Researcher: What surface does the nanobody cover on this target, a bacterial SCP2 domain-containing protein?

The target sequence is: MFTRRYQRVIREGVLMQFFANTDELHEVMKELWARIGRDPDMSEKLLQSKLIVQFQYREPEGRVTVDCSDGKEMKVLTGKQSLKPVVEMSMKADVAHEFWLGKVNVPFAIVSGKIMARGPVAKALQLLPVIKPAFDIYPNVISQHKKVMA

The starting nanobody is: QVQLQESGGGLVQPGGSLRLSCAASGLTFSEYNMGWFRQAPGKEREFVAMIYSSRGITDYADSVKGRFTISRDNGKNTVYLQMDSLKPEDTAVYYCAARKLRTVSPNGIIVEISWGQGTQVTVSS

Modelled complex:
Amino acid sequence: MFTRRYQRVIREGVLMQFFANTDELHEVMKELWARIGRDPDMSEKLLQSKLIVQFQYREPEGRVTVDCSDGKEMKVLTGKQSLKPVVEMSMKADVAHEFWLGKVNVPFAIVSGKIMARGPVAKALQLLPVIKPAFDIYPNVISQHKKVMA
Amino acid sequence: QVQLQESGGGLVQPGGSLRLSCAASGLTFSEYNMGWFRQAPGKEREFVAMIYSSRGITDYADSVKGRFTISRDNGKNTVYLQMDSLKPEDTAVYYCAARKLRTVSPNGIIVEISWGQGTQVTVSS
């Protein structure tokens, strides 16, 4: 009993998740997607895809749905939704963090099982070049978020 | 509802100039980021220029930097695109866009976009 509690504390102390909880994860991701939506070039190209992409996170649990289905408005929703996604991407939240830092090779991450993709994966991969400018945005989102939390 | 009416398109020779205007109604104009996009035949619509509601910050596609200038007049609810040194590759239908980020719940945001009907710009010898 004591060894299990000690192991959990040591694991948490050494293997700290970047996001402390679901609310932090959702706040950061919502701000990131808001800035992507304000960027006229990225948002227009995403809207042209007409995809509904859902990101399903764990450790901590989270869910972000980006709905571009009408090609006119980009909707960003956090948490459970009745909306049926076309593309589902499941991963640990730390993998999403590394992705937005530009440190993840997505095709390799899918093959290795770090990212589980469901739906038209080829269409989702075509969006990677579109969102690359967001890799320069994400560090600023994180920096501003950590200042507010501090 | 938001209505956008473009004007000022036409036929011009290479190296020439045009000034596009977009009159907006049905909105609080000062709250919207105003932009121009264009679509050439057989191509997808692409970003050209944006002027943000705060502080008049501007952004341009690389292909038009130094040649096009976006501006706005909040008193007239109008956005302008001054197009100089026009090239044949600038030939397209030019669309005005009004864009605003709106929070709809603690868990939801919408990037609201309203479009005009477009004005044709043709650059030809």

Modeller: It covers a largely helical stretch from K30 to Q48, along with K72 and E73 in a loop and the strand from M74 to T78. The binder's framework and CDR2 face the region from target D39 to Q48, while CDR3 reaches across the helical surface and along the strand. Every structure and outcome here is a prediction, with no affinity measurements behind it.

Researcher: What does I113D do in the binder's CDR3?

Modeller: Predicted affinity decreases sharply. I113 only grazes target L47 and K72, yet with aspartate the candidate has no reliable bound arrangement. A charge beside the leucine may be costly to shield from water, even with a lysine nearby. The starting design remains the baseline.

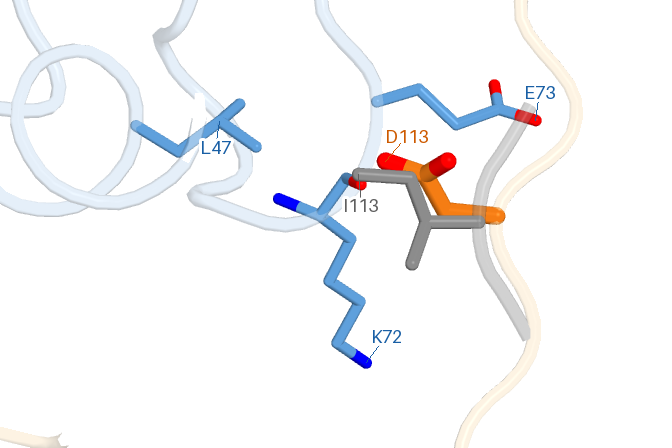
Binder I113D, overlaid on the baseline pose near target L47, K72 and E73, with the old side chain gray, the new one orange and target residues blue. These views use one predicted model apiece and draw its polar contacts as dashes; the discussion ignores those that don't recur across predictions.

Researcher: And N107I, in the same loop?

Modeller: It is expected to hurt badly. N107 hydrogen-bonds to target T78 through both its backbone and its side chain. Isoleucine lacks the polar amide, and its branching may also disturb the backbone pairing. No dependable complex emerges, so N107 stays.

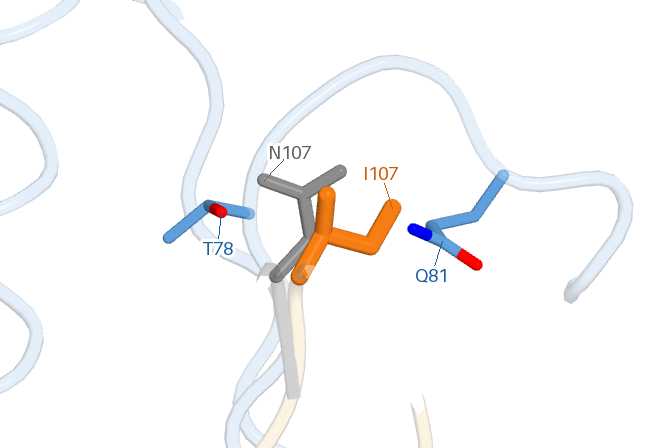
Binder N107I with target T78 and Q81.

Researcher: What about R99G, near the start of CDR3?

Modeller: That mutation is predicted to weaken binding greatly. R99 hydrogen-bonds to target S43 and the backbone of G37, and rests against P40. Glycine has no side chain to reach them and makes the loop more flexible, which may be why the binder's placement becomes uncertain. The baseline keeps arginine.

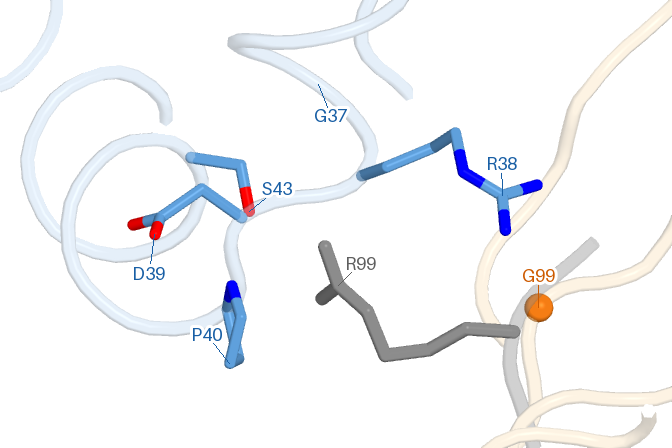
Binder R99G, overlaid on the baseline pose, with target G37, R38, D39, P40 and S43.

Researcher: How does D59Y in CDR2 fare?

Modeller: Predicted affinity decreases steeply. D59 lies near target D39, so removing its negative charge might seem useful, but the tyrosine candidate cannot be placed with confidence. The ring could be awkward here, though the contacts do not establish that.

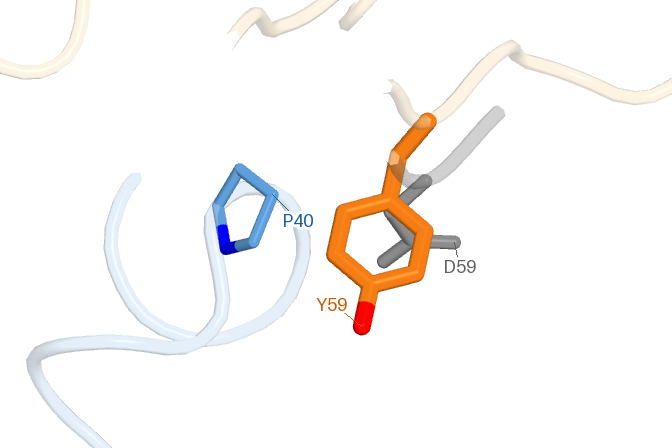
Binder D59Y beside target P40.

Researcher: And D59G at the same position?

Modeller: This too is expected to hurt severely, and again the bound arrangement is unresolved. Since a large and a tiny replacement both lose, bulk alone is not the explanation. Aspartate may support the binder's own local structure, but its target contacts do not explain the preference. D59 is retained.

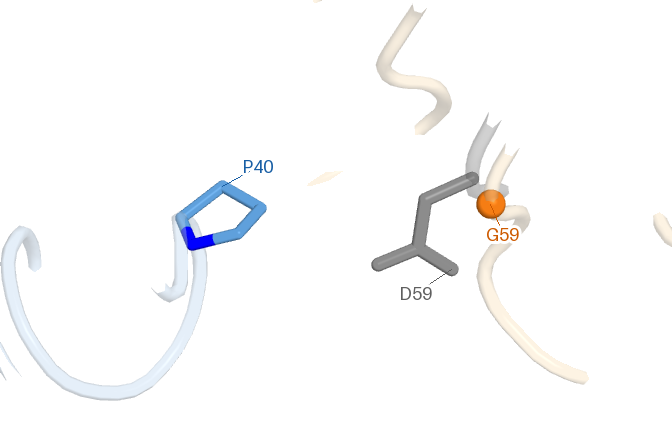
Binder D59G beside target P40.

Researcher: Back in CDR3, what happens with I109T?

Modeller: Binding is predicted to weaken substantially. I109 nestles against target K30, A34 and V76, and its backbone hydrogen-bonds to that of V76. Threonine is smaller and brings a hydroxyl to a mostly nonpolar patch, probably a poor match. The candidate has no trustworthy pose and is dropped.

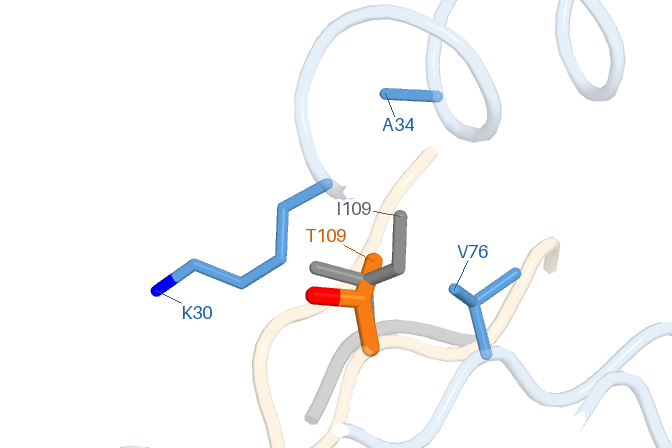
Binder I109T with target K30, A34 and V76.

Researcher: What does Y52D do in CDR2?

Modeller: It brings a large decrease in predicted affinity. Y52 only brushes target R38 and P40, and although aspartate could in principle pair with the arginine, no convincing complex appears. Such light contacts leave the size of the loss unexplained; the ring may help support the binder's loops. The baseline is still the starting design.

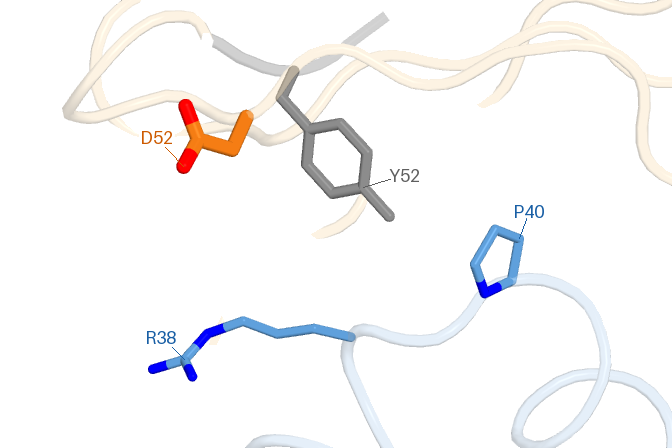
Binder Y52D with target R38 and P40.

Researcher: How about I110V in CDR3?

Modeller: Predicted affinity increases. Isoleucine lies against target E73 and K75, and valine keeps those contacts with one carbon fewer. Both are branched near the backbone, which suits an extended strand. Valine may fit a little more easily, though the contacts show no clear cause. This candidate becomes the baseline.

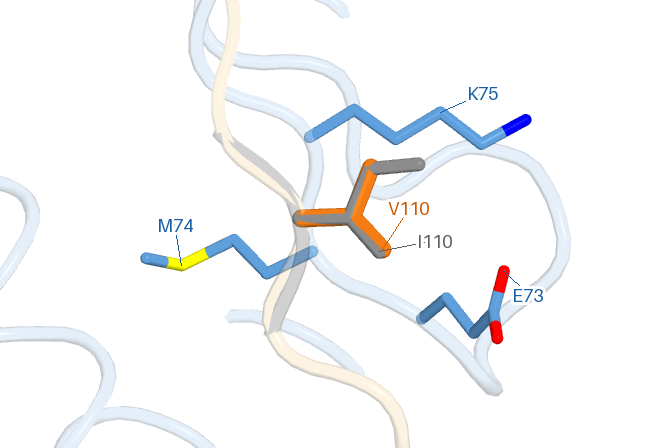
Binder I110V with target E73, M74 and K75.

Researcher: On that baseline, what does T103E do?

Modeller: It is expected to help. T103 in CDR3 has no persistent contact with the target, whereas glutamate forms a salt bridge with target K30. Its longer reach and negative charge plausibly account for the gain. The baseline now carries I110V and T103E.

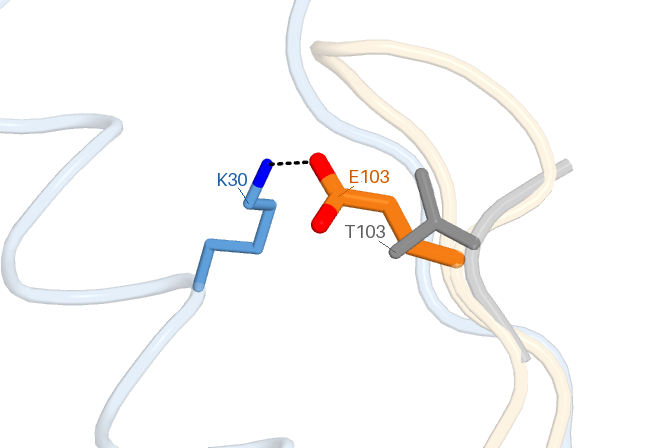
Binder T103E with target K30.

Researcher: And P106D, further along the loop?

Modeller: That is predicted to weaken binding markedly. The backbone of P106 hydrogen-bonds to target K30, while aspartate only skims T78. The salt bridge from binder E103 to K30 disappears as well. Proline's rigid ring probably holds the loop in a shape that serves both interactions, and it stays in the baseline.

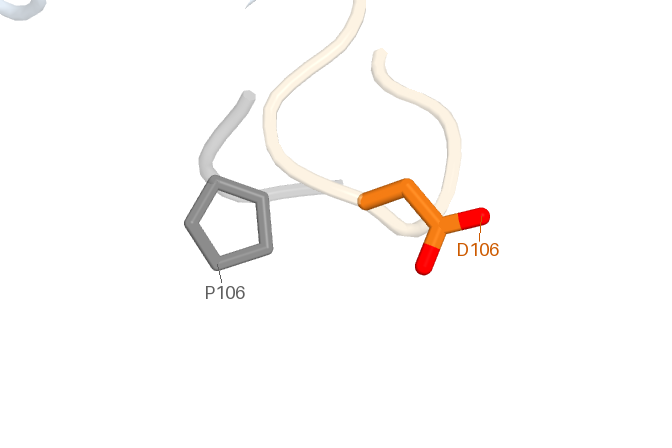
Binder P106D, with the baseline overlaid on the new pose and no target residue near enough to be drawn.

Researcher: What is the outcome for I109A?

Modeller: Predicted affinity decreases greatly, and the mutation is discarded. Alanine's methyl group can replace little of isoleucine's contact with target K30, A34 and V76, and the candidate lacks a well-defined binding mode. Together with threonine, it suggests that this site needs nonpolar bulk.

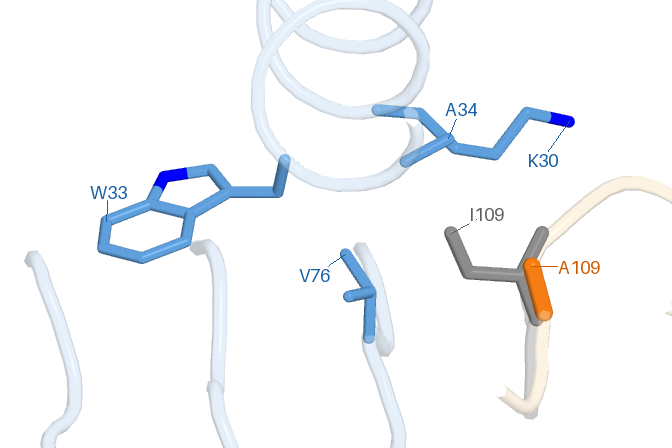
Binder I109A with target K30, W33, A34 and V76.

Researcher: What about its neighbor, with G108N?

Modeller: It is expected to hurt considerably. G108 makes only glancing contact with target K30, V76 and L77. Asparagine settles against L77, but binder R99 loses its packing against target P40. A side chain here may shift the loop, or disfavor a backbone shape that glycine allows. G108 is kept.

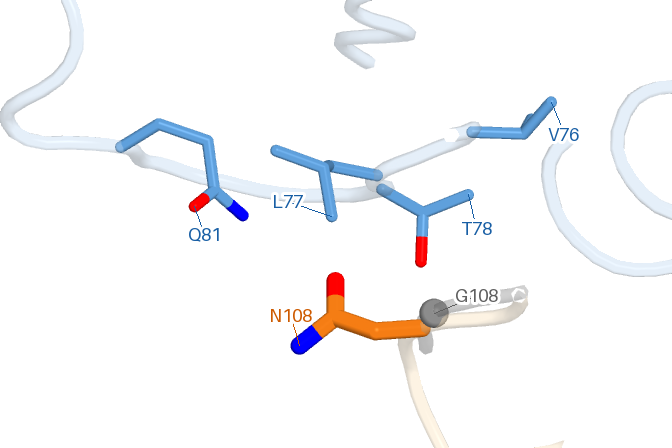
Binder G108N with target V76, L77, T78 and Q81.

Researcher: How does V110F compare with the baseline?

Modeller: Binding is predicted to weaken sharply. Phenylalanine still lies against target E73 and K75, but the salt bridge between binder framework R45 and target E44 is lost. The ring may change how the whole nanobody sits. That would fit valine ranking above both larger residues, and V110 remains.

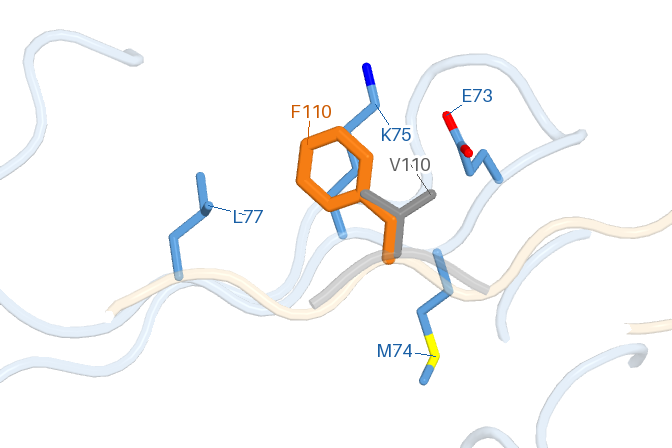
Binder V110F with target E73, M74, K75 and L77.

Researcher: And P106F?

Modeller: Predicted affinity decreases by a wide margin. Where proline offers a backbone hydrogen bond to target K30, the phenylalanine candidate gives no reliable interface to inspect. With charged and aromatic replacements both losing, proline's constraint on the backbone looks like the relevant property. The baseline is unchanged.

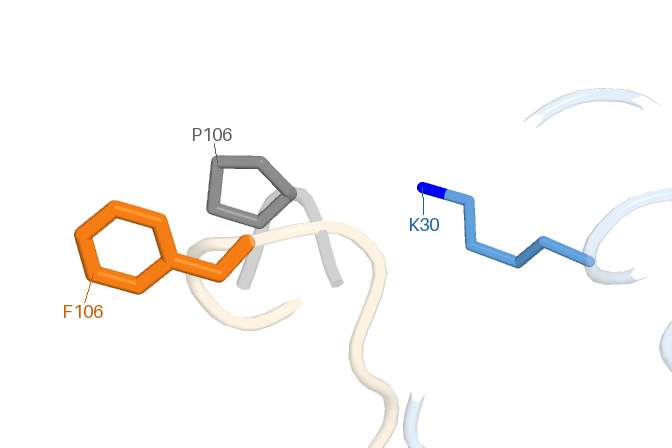
Binder P106F, overlaid on the baseline pose, with target K30.

Researcher: What does I109F do?

Modeller: It is predicted to strengthen binding. Phenylalanine preserves the packing against target K30, A34 and V76 and the backbone hydrogen bond with V76, and it also reaches W33. The ring probably fills this nonpolar patch more fully, consistent with the losses for alanine and threonine. Binder W115 no longer rests against target E44, but the mutation is carried forward on its net gain.

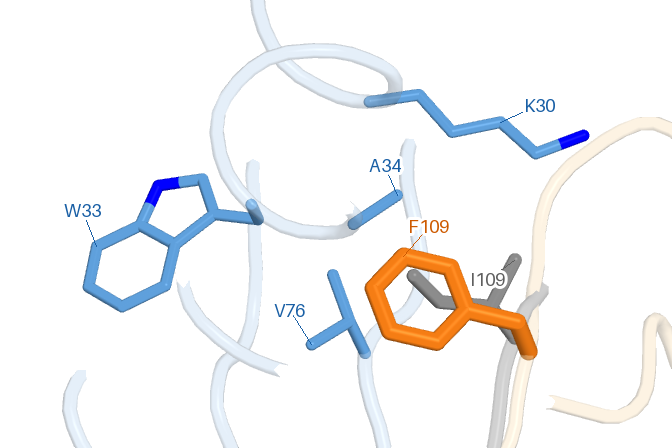
Binder I109F with target K30, W33, A34 and V76.

Researcher: Which design is best overall?

Modeller: The one combining T103E, I109F and I110V. Its predicted affinity is far above that of the starting nanobody, and its interface is modelled with confidence.

Its sequence is: QVQLQESGGGLVQPGGSLRLSCAASGLTFSEYNMGWFRQAPGKEREFVAMIYSSRGITDYADSVKGRFTISRDNGKNTVYLQMDSLKPEDTAVYYCAARKLREVSPNGFVVEISWGQGTQVTVSS

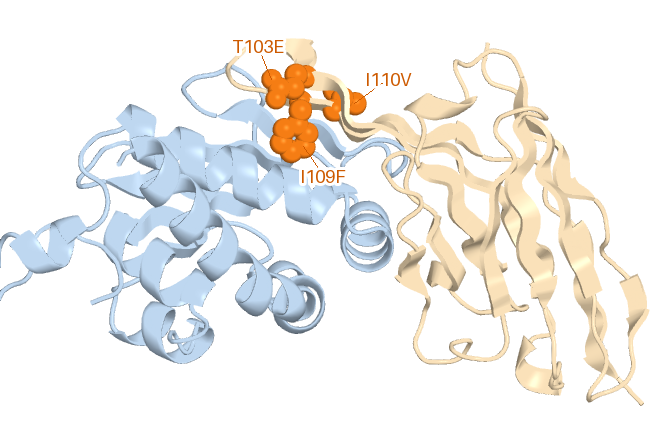
The final complex, with the target pale blue, the binder pale orange and the side chains from T103E, I109F and I110V as orange spheres.

Researcher: What does this target want from a binder?

Modeller: The predictions favor a CDR3 that runs along the target strand, with binder N107, F109 and V111 pairing backbone to backbone with target T78, V76 and M74. Within that loop, they favor a large nonpolar ring at 109 reaching target W33, a compact valine at 110, a polar amide at 107 and an acidic side chain at 103 to meet target K30. Binder P106 and G108 appear to preserve the loop's shape.

On the helical side, they favor keeping binder R99 for its hydrogen bonds to target G37 and S43. Binder F37, F47 and M50 gather around target P40, and binder R45 pairs with target E44, though no mutation tests these residues directly.

The changes to avoid, by these predictions, are shrinking 109, adding bulk at 108 or 110, replacing P106, and removing the hydrogen-bonding side chains at 99 or 107. Aspartate is disfavored at binder Y52 and I113 despite their light contacts, and D59 is preferred to tyrosine or glycine even with a like charge nearby.